The target was a zinc-ribbon domain-containing OB-fold protein from Burkholderiaceae, and the chain used here may be only one domain of it. An OB fold is a small, closed barrel of beta strands, and a zinc ribbon is a short motif that usually holds its metal through cysteines. Residues were numbered along each chain as shown.

Target sequence: MNLVVFRCGQCDTVVFPARYFCPHCGVADWEAQVVEAGTIEETTAVRHRVGAQHGEAVHLATVRTTAGPRVIARLDKPMHAGDTLWLELDDAMRVLGHAARQSVPDPQIR

The binding site lay mostly on strands, with loops at its edges. Its central part combined the target's Glu42, Thr43, Thr44, Ala45 and Val46 with Val58, Leu60, Ala61, Thr62 and Ile72, giving a surface that was partly greasy and partly lined with threonine hydroxyls. Around it stood many positive charges, among them the target's Arg19, Arg47, Arg49, Arg70, Arg74 and Arg94, while Phe16, Pro17 and Met93 offered further nonpolar surface. No binding was measured for any protein described here: the structures and the outcomes alike were computed, and every effect is a prediction.

The starting binder, a helical protein of 80 residues: DEERELRLALAEALAELEEKYPDDYREFIDQFEQSGDLDVGLYFIFVVYRKYGNSPDFSEELKKSIEEIAEKYGIDLDEN

A model of the two together, with the target as the first chain:
Amino acid sequence: MNLVVFRCGQCDTVVFPARYFCPHCGVADWEAQVVEAGTIEETTAVRHRVGAQHGEAVHLATVRTTAGPRVIARLDKPMHAGDTLWLELDDAMRVLGHAARQSVPDPQIR
Amino acid sequence: DEERELRLALAEALAELEEKYPDDYREFIDQFEQSGDLDVGLYFIFVVYRKYGNSPDFSEELKKSIEEIAEKYGIDLDEN
């Protein structure tokens, strides 16, 4: 599903995830905005020594979205700082980053 | 269990991060809490460790706690 960030209607501060009050001006007046892309600022791998994910790395990155806020995204493959990527949310509300633009999701997921 | 133990260790580290580095903490804590994704939590403490770990102000207790989490759960803190 689409990654959505939230712009304050009073002061245009943009946040992710949603907050009740704007952290800049204190107003609760939000406009949702779809963001599709961002740029990696840093990245690292998390490896689990035990459990179902043993031996596989999960790659995560700090991503500056085109709308301004930074998010932590799970990458579908290893990437580098400065790379651009496409962003979405999964059904567990995790931010996913893809090296290639994703197809239109299955209607059951959307 | 292992997941419960990890969550408790992360909670301790995050409490110290809130005290010492409140701006960094506030930037990402809501994303971690919204998803409950432990890998986001682990990534966040790694980012703080990488950013501040060699600072003279960085708590030796926090540094040791982060390093113990990384060793126990197999996270490579020195990866570029």

In the starting model, helices 2 and 3 of the binder supplied most of the contacts. Tyr43, on helix 3, reached the central strands, while the binder's Glu27, Asp37 and Asp39 faced arginines of the target. This design was the first baseline.

Introduced into the baseline, the swaps Glu27Ile, Ser35Leu and Asp39Thr were together predicted to produce a loss in binding to the target. On helix 2, Glu27 had formed a salt bridge with the target's Arg70; Ile27 only lay against Arg70 and Ile72. On helix 3, Asp39 had bonded to His48 and paired with Arg74, and Thr39 replaced this with contacts to Val46, Val58, Leu60 and Arg74. Leu35 kept just a light touch on Met93. The loss of two negative charges facing arginines probably contributed. The baseline stayed as it was.

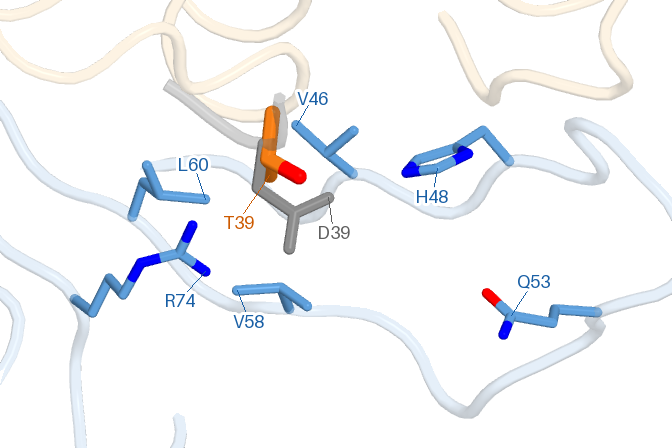
Asp39Thr on the binder, with the old side chain in gray, the new one in orange and target residues including His48, Leu60 and Arg74 in blue. In every panel, a dashed line is a polar contact in that particular model; the text goes by what most predictions agree on, which may be fewer bonds.

As a variant of the baseline, the mutant carrying Tyr43Phe, Phe46Trp and Asp76Asn was predicted to be a stronger binder of the target. Tyr43 had hydrogen-bonded to the backbone of the target's Glu42 and Thr62 and to the Thr62 side chain. Phe43 gave up those bonds but covered more surface, from Thr43, Thr44 and Val46 across to Leu60, Ala61, Thr62 and Ile72. Also on helix 3, Trp46 extended a contact with Thr44 to Glu42 and Thr43. Asn76, in the C-terminal loop, lost a slight contact with Thr44. Wider aromatic coverage may explain the gain, though the three swaps were not separated. All three entered the new baseline.

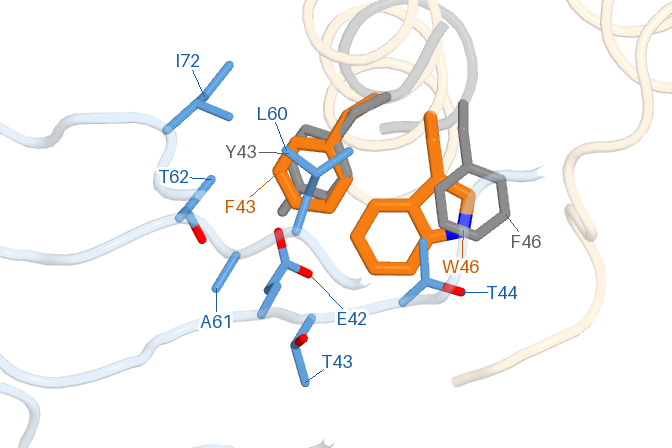
Tyr43Phe and Phe46Trp against the target's Glu42, Thr43, Thr44, Leu60, Ala61, Thr62 and Ile72.

The next mutant combined Arg26Lys, Phe28Tyr and Val47Lys, and its grip on the target was predicted to be much looser than before. On helix 2, Phe28 had rested on the target's Thr62, Arg70, Val71 and Ile72, whereas Tyr28 kept only Ile72. On helix 3, Lys47 exchanged a contact with Thr62 for a salt bridge with Glu42. Lys26 grazed Arg19 much as Arg26 had. The new charge pair apparently did not make up for the contact lost elsewhere. None of these swaps was kept.

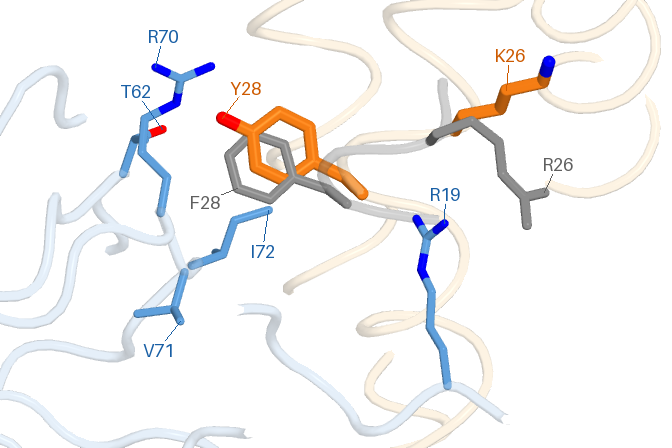
Phe28Tyr and Arg26Lys beside the target's Arg19, Thr62, Arg70, Val71 and Ile72.

In the variant with Glu27Met, Phe28Glu and Phe43Tyr, the binder's hold on the target was predicted to be weaker. Met27 lost the salt bridge with the target's Arg70 and leaned on Phe16, Arg70 and Val71 instead. Glu28 formed its own salt bridge with Arg70 but gave up Thr62 and Val71. Tyr43 recovered the hydrogen bonds to Thr62 and to the backbone of Glu42 and Thr62, while losing Val46. The negative charge had in effect moved from position 27 to 28, at the cost of nonpolar contact, which may have mattered. The baseline was unchanged.

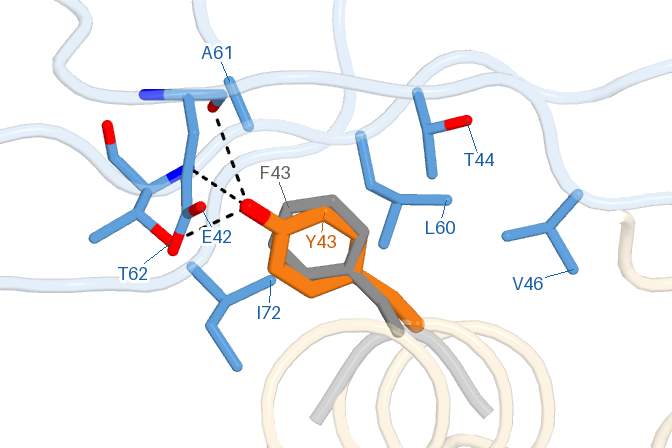
Phe43Tyr on the binder, with the target's Glu42, Thr44, Val46, Leu60, Ala61, Thr62 and Ile72.

Carrying Arg26Asp, Asp30Pro and Trp46Tyr, the binder was expected to attach less firmly to the target. On helix 2, the backbone of Asp26 gained a hydrogen bond to the target's Arg19, while Pro30 still touched Pro17 but lost the salt bridge that Asp30 had made with Arg19. On helix 3, Tyr46 kept Thr44 and lost Glu42 and Thr43. The smaller ring at position 46 covered less of the strand, a possible cause, but the swaps came together and none could be singled out. The baseline stood.

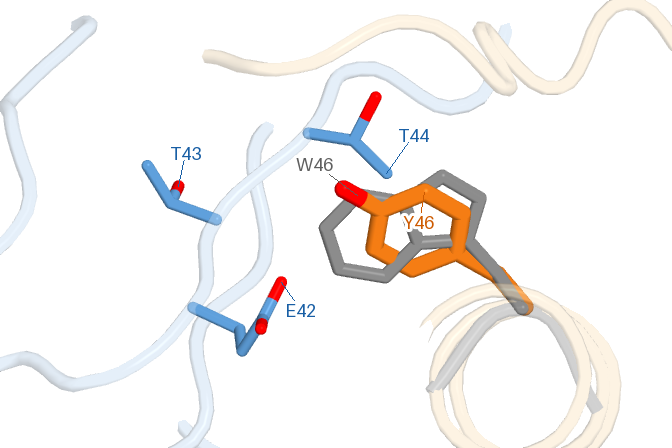
Trp46Tyr on the binder, facing the target's Glu42, Thr43 and Thr44.

Introduced into the baseline, Leu6Ile, Phe44Leu and Glu79Ile were predicted to produce a loss in binding to the target. Two of these positions sat at the edge of the interface: Leu6, on helix 1, had only skimmed the target's His48 and Val50, and Phe44, on helix 3, had only skimmed Ile72. Ile6 kept the light contact with Val50, and Leu44 kept nothing. In the C-terminal loop, Ile79 lost the hydrogen bond that Glu79 had made to Thr44, as expected of a side chain with no polar group. The swaps were dropped.

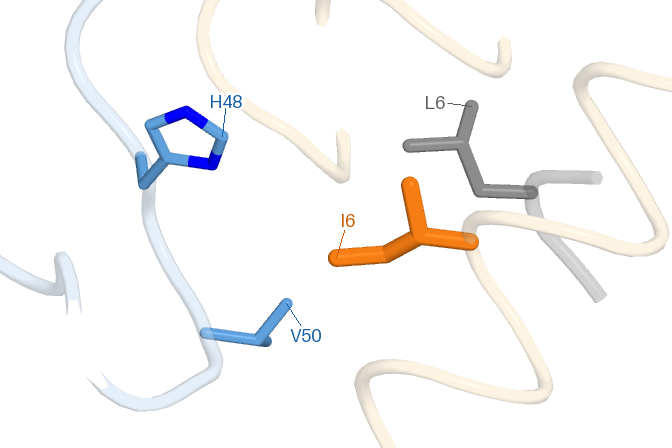
Leu6Ile on helix 1 of the binder, near the target's His48 and Val50.

As a variant of the baseline, the mutant with Asp30Glu, Leu38His and Leu42Val was predicted to be a weaker binder of the target. Glu30 carried the same charge as Asp30 and still touched the target's Pro17, yet its salt bridge with Arg19 was gone. On helix 3, His38 lost slight contacts with His48 and Val50, and Val42 no longer reached Val46 or His48, perhaps because valine is shorter than leucine. The baseline was retained.

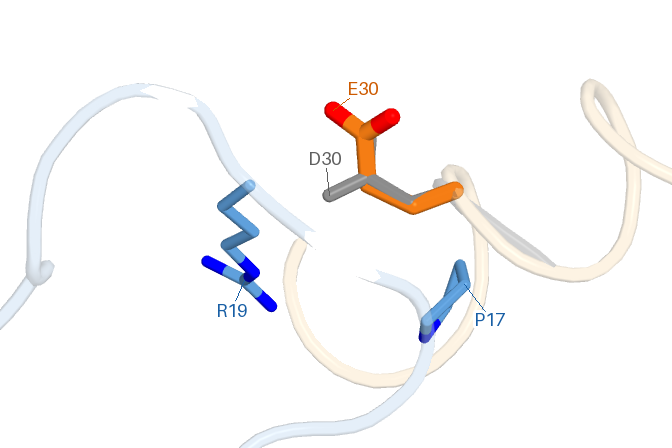
Asp30Glu on helix 2 of the binder, with the target's Pro17 and Arg19.

The grip of the variant carrying Asp39Ser, Phe44Leu and Ile75Ala was predicted to be much looser than before. Asp39 had held the target's His48 by a hydrogen bond and Arg74 by a salt bridge; Ser39 did no more than graze Val58 and Leu60. Leu44 again lost the slight contact with Ile72, and Ala75, in the C-terminal loop, lost one with Arg47. Serine has no charge to offer an arginine, which probably accounts for part of the damage. Nothing was carried forward.

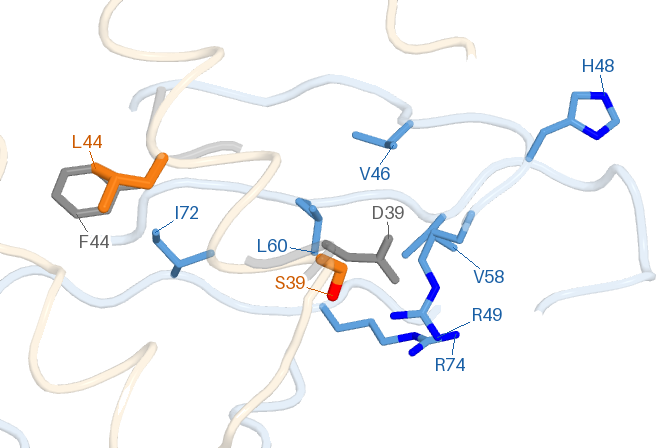
Asp39Ser and Phe44Leu on helix 3 of the binder, with target residues including His48, Leu60, Ile72 and Arg74.

In the variant with Glu27Gln, Phe43Val and Val47Asp, the binder's hold on the target was predicted to be weaker. Gln27 lost the salt bridge with the target's Arg70 and merely brushed it. Val43 kept Thr44, Leu60 and Ile72 but no longer met Thr43, Val46, Ala61 or Thr62. Asp47 traded its contact with Thr62 for a hydrogen bond to the same residue. Valine is much smaller than phenylalanine, which fits the reduced coverage at position 43. The baseline stayed in place.

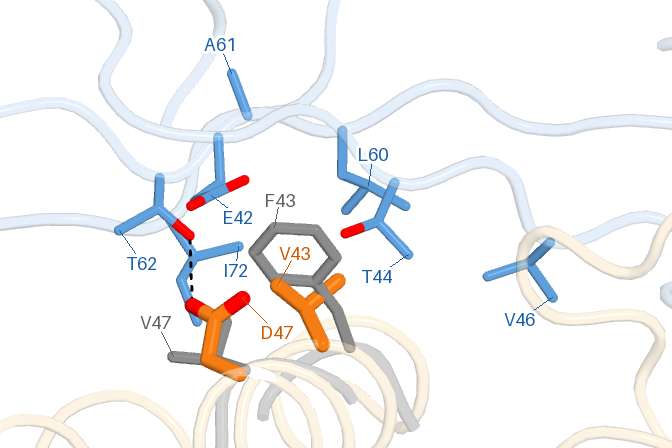
Phe43Val and Val47Asp on helix 3 of the binder, over the target's Glu42, Thr44, Val46, Leu60, Ala61, Thr62 and Ile72.

Carrying Phe43His, Trp46His and Asn80Gln, the binder was predicted to attach more firmly to the target. His43 stayed against Glu42, Thr43, Thr44, Leu60, Ala61 and Ile72 of the target and added hydrogen bonds to Thr44, to Thr62 and to the backbone of Thr62. His46 touched less than Trp46 had, keeping only Thr44, but it hydrogen-bonded to that residue. At the C-terminal end, the backbone of Gln80 bonded to Thr43, where Asn80 had made no lasting contact. Histidine is both aromatic and polar, which may suit a surface that mixes threonines with nonpolar residues. All three swaps joined the baseline, with their separate shares unknown.

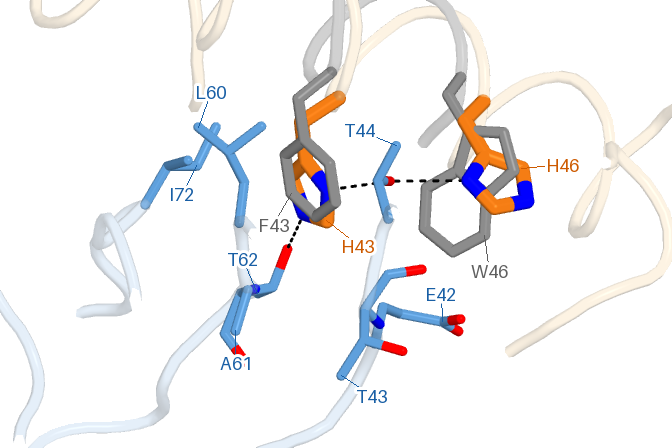
Phe43His and Trp46His on the binder, with the target's Glu42, Thr43, Thr44, Leu60, Ala61, Thr62 and Ile72.

Introduced into this baseline, Phe28Trp, Gln31Glu and His46Phe were predicted to produce a large loss in binding to the target. Trp28 in fact touched more than Phe28, adding Thr62, Arg70 and Val71 to Ile72. Glu31, also on helix 2, kept the hydrogen bond to the backbone of the target's Ile72. Phe46 lost the hydrogen bond to Thr44 and most of its contact there, and elsewhere the binder's Asp39 lost its salt bridge with Arg49. These losses point in the right direction, but the contacts do not fully explain so large a drop. The swaps were discarded.

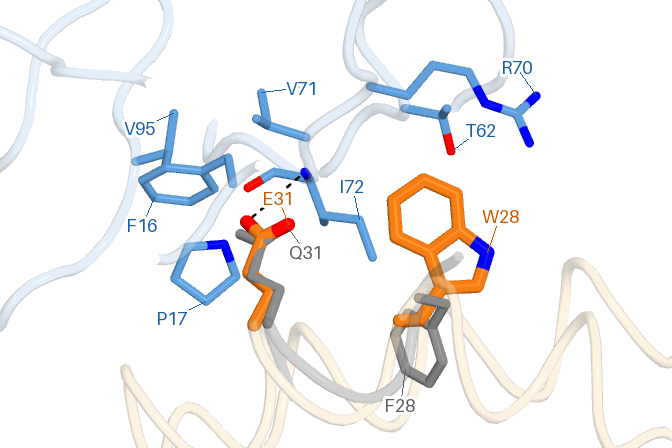
Gln31Glu and Phe28Trp on helix 2 of the binder, with target residues including Phe16, Thr62, Arg70, Val71 and Ile72.

As a variant of the baseline, the mutant with Asp30Pro, Ile75Val and Glu79Ser was predicted to be about as effective a binder of the target. Pro30 kept the target's Pro17 and lost the salt bridge with Arg19. Val75 kept Val46 and lost Thr44. Ser79 gave up a salt bridge with Arg47 for light contacts with Thr43, Thr44 and Ala45. Phe28 regained Thr62 and Arg70, which might have offset some of this. With no predicted gain, the baseline was not altered.

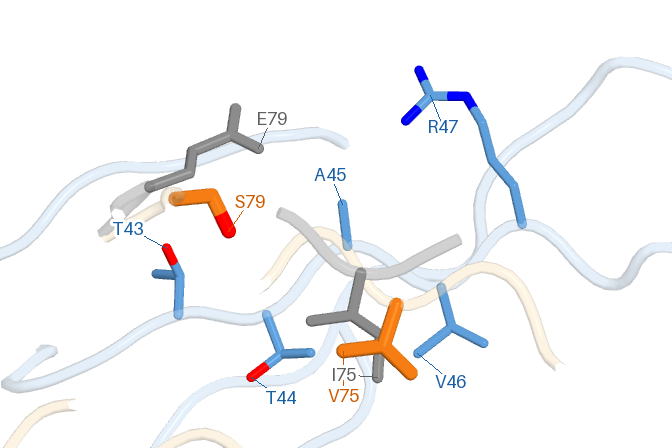
Ile75Val and Glu79Ser in the C-terminal loop of the binder, near the target's Thr43, Thr44, Ala45, Val46 and Arg47.

The next mutant carried Asp39Trp, Gly74Trp and Gln80Lys, and its grip on the target was predicted to be far looser than before. Asp39 had paired with both Arg49 and Arg74 of the target; Trp39 lay across Val46, Val58, Leu60 and Arg74 without any salt bridge. In the loop after helix 4, Trp74 covered Arg47 and Arg49 but lost the backbone hydrogen bonds that Gly74 had made to Arg47 and His48. Lys80 kept its backbone bond to Thr43. Extra contact from a large neutral ring seemingly did not replace the lost charge. The baseline held.

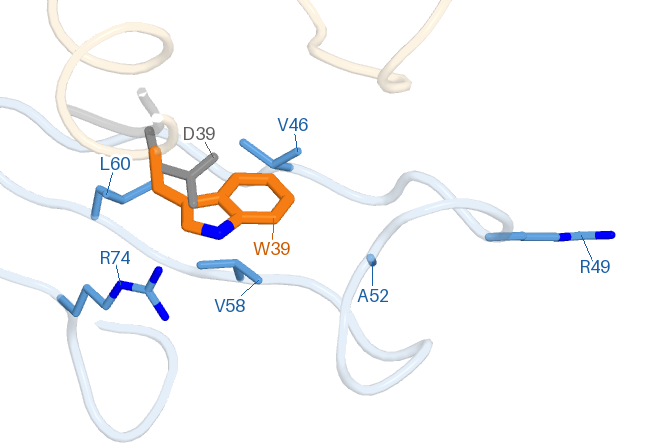
Asp39Trp on helix 3 of the binder, among the target's Val46, Arg49, Ala52, Val58, Leu60 and Arg74.

In the variant with Gln34Leu, Asp37Asn and Glu71Tyr, the binder's hold on the target was predicted to be weaker. At the end of helix 2, Leu34 moved from the target's Pro17 to Phe16. Asn37, in the following loop, lost the salt bridge with Arg74 and kept only a faint contact with Arg94. On helix 4, the backbone of Tyr71 gained a hydrogen bond to Arg49. Asp39, though not itself changed, lost its salt bridges with Arg49 and Arg74. Weaker charge pairing with the arginines is the likeliest reason. No swap was kept.

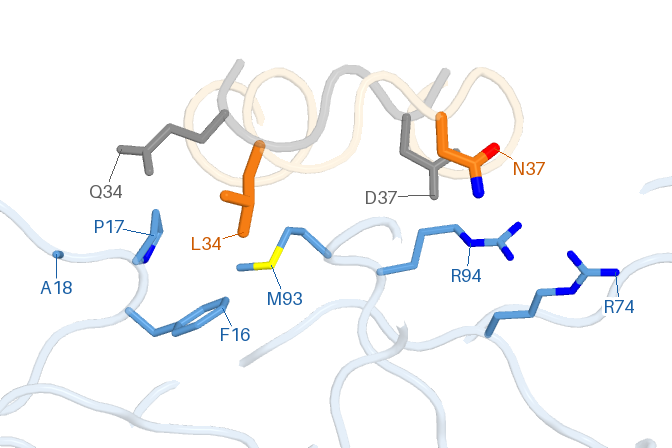
Gln34Leu and Asp37Asn on the binder, with target residues including Phe16, Pro17, Arg74, Met93 and Arg94.

Carrying Asp30Leu, Gln31Phe and Glu71Ile, the binder was expected to attach less firmly to the target. Leu30 rested on Pro17 and Arg19 but could not form the salt bridge with Arg19. Phe31 spread over the target's Phe16, Arg70, Val71 and Ile72, yet lost the hydrogen bond that Gln31 had made to the backbone of Ile72, since its side chain has no polar group. Ile71 grazed His48 just as Glu71 had. The baseline remained.

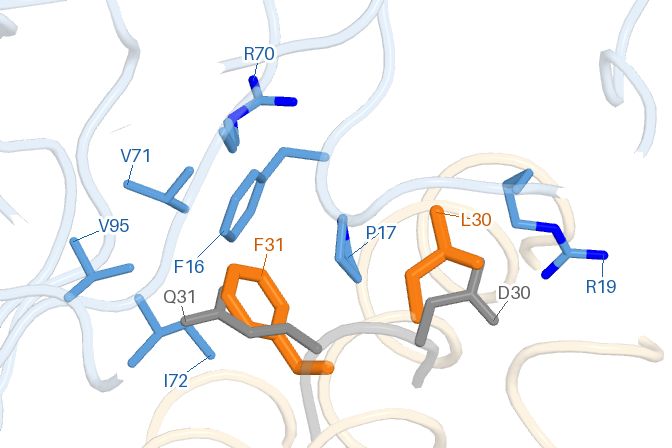
Gln31Phe and Asp30Leu on helix 2 of the binder, against target residues including Phe16, Pro17, Arg19, Arg70 and Ile72.

Introduced into the baseline, His43Phe, His46Met and Lys72Gln were predicted to produce a large loss in binding to the target. Phe43 kept most of the surface that His43 had covered but none of its hydrogen bonds to Thr44 and Thr62. Met46 had no lasting contact at all, so the bond to Thr44 was lost too. On helix 4, Gln72 shifted a slight contact from His48 to Val50. The loss of polar contacts with the threonines probably weighed here, whichever swap cost more. The baseline was left alone.

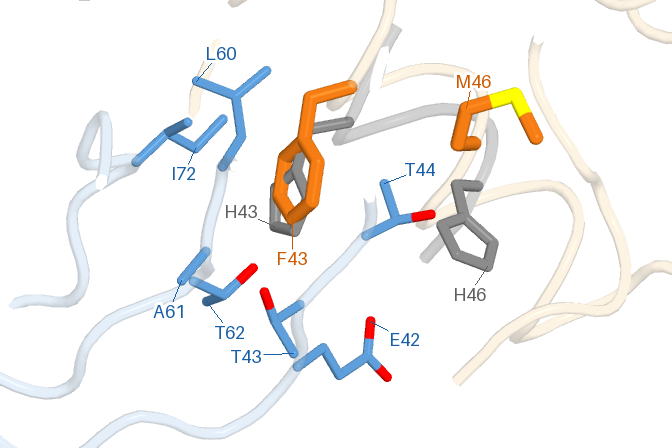
His43Phe and His46Met on helix 3 of the binder, facing the target's Glu42, Thr43, Thr44, Leu60, Ala61, Thr62 and Ile72.

As a variant of the baseline, the mutant with Glu2Val, Gln34Met and Gly74Tyr was predicted to be roughly as effective a binder of the target. Val2, on helix 1, lost a salt bridge with Arg49 and a contact with Val50. Met34 left Pro17 for Phe16 and Met93. Tyr74 lay on Arg47 but lost the backbone bonds to Arg47 and His48. Gains and losses may have balanced, although the contacts do not show how. The baseline was kept.

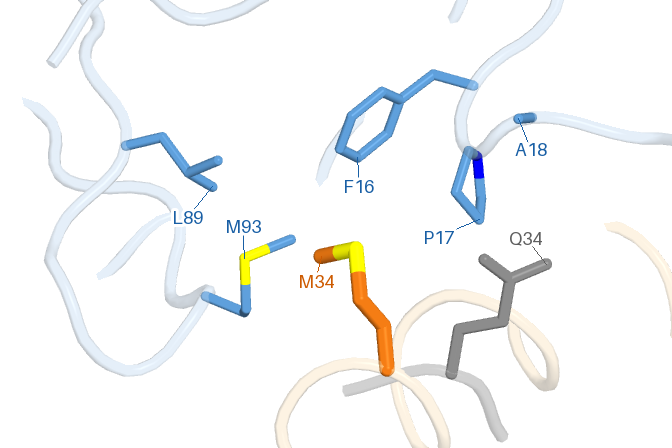
Gln34Met on helix 2 of the binder, with the target's Phe16, Pro17, Ala18, Leu89 and Met93.

The variant with Asp30Pro, His43Tyr and Ile75Val was predicted to have a much looser grip on the target than before. Pro30 again kept Pro17 without the salt bridge to Arg19, and Val75 barely reached Val46. Tyr43 bonded to Thr62 and to the backbone of Glu42 and Thr62, but lost the bond to Thr44. Pro30 and Val75 had already appeared together, alongside Ser79, with almost no net effect, so suspicion falls on Tyr43 without being proved. The swaps were rejected.

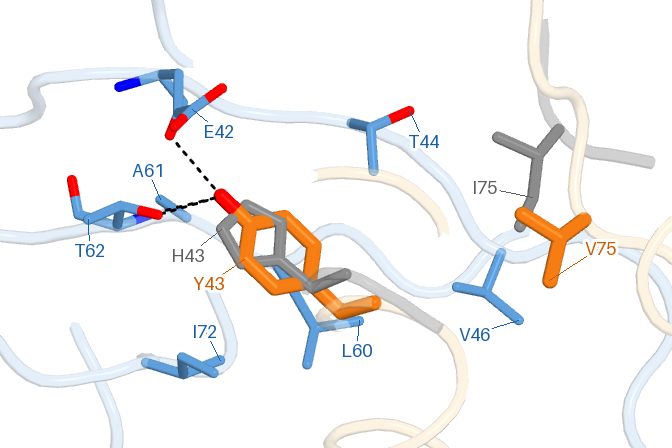
His43Tyr and Ile75Val on the binder, with the target's Glu42, Thr44, Val46, Leu60, Ala61, Thr62 and Ile72.

In the variant with Arg26Asp, Asp30Pro and Gln34Ala, the binder's hold on the target was predicted to be stronger. The backbone of Asp26 gained a hydrogen bond to the target's Arg19, where Arg26 had made no lasting contact. Pro30 and the much smaller Ala34 both stayed against Pro17, though the salt bridge from Asp30 to Arg19 was lost. Asp26 and Pro30 had earlier been part of a losing mutant with Tyr46, so their value seems to depend on what accompanies them. The contacts account for the gain only in part. All three swaps were carried into the baseline.

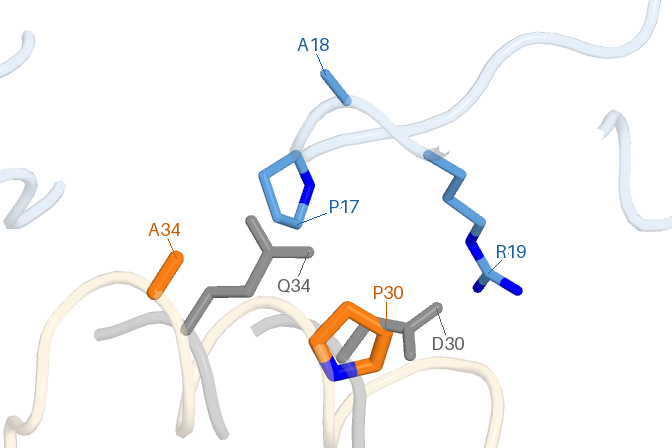
Gln34Ala and Asp30Pro on helix 2 of the binder, beside the target's Pro17, Ala18 and Arg19.

That mutant was the overall best, and it was predicted to bind far better than the starting design. It differed from the start by Arg26Asp, Asp30Pro, Gln34Ala, Tyr43His, Phe46His, Asp76Asn and Asn80Gln.

The final design: DEERELRLALAEALAELEEKYPDDYDEFIPQFEASGDLDVGLHFIHVVYRKYGNSPDFSEELKKSIEEIAEKYGINLDEQ

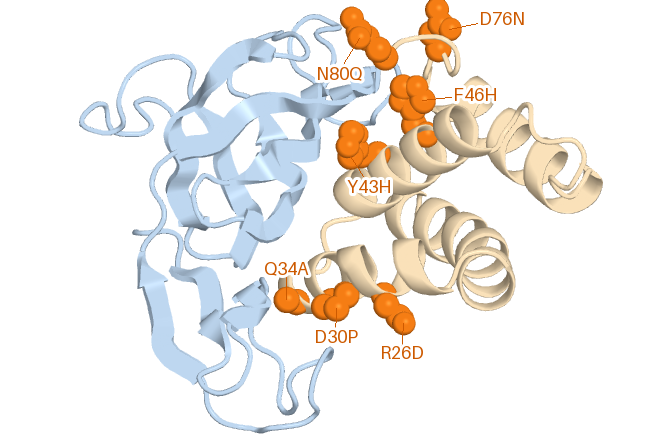
The whole final complex, with the target in pale blue, the binder in pale orange and the side chains that differ from the start as orange spheres.

What the predictions favor for this target is, first, a binder with acidic side chains facing its arginines. Glu27 met Arg70, Asp37 met Arg74, and Asp39 met Arg74 and, in the final model, Arg49. Every mutant that replaced one of these three acids was predicted to be weaker, whether the newcomer was polar, greasy or bulky, although each was tested alongside other swaps.

Second, the central strands appear to want a side chain at position 43 that is both aromatic and able to hydrogen-bond with the threonines. Histidine did best there; phenylalanine, tyrosine and valine each appeared in weaker mutants, although phenylalanine had earlier been part of a gain over tyrosine. At position 46 a histidine bonded to Thr44 was favored, while phenylalanine and methionine in its place came with large losses.

Third, helix 2 seems to need Phe28 against Ile72 and Gln31 bonded to the backbone of Ile72, since every replacement at either position accompanied a loss. Close to Pro17, small or compact residues such as Ala34 and Pro30 were accepted, so the salt bridge from Asp30 to Arg19 looks dispensable. On helix 3, Val47 is best left nonpolar, as both charged replacements came with losses.

What to avoid, then, is giving up charge pairs or hydrogen bonds for mere bulk: tryptophan at position 39 or 28 touched plenty of the target, and both mutants were predicted to be far weaker. Because the swaps were always made in groups, these lessons remain inferences about positions, not proof for any single change.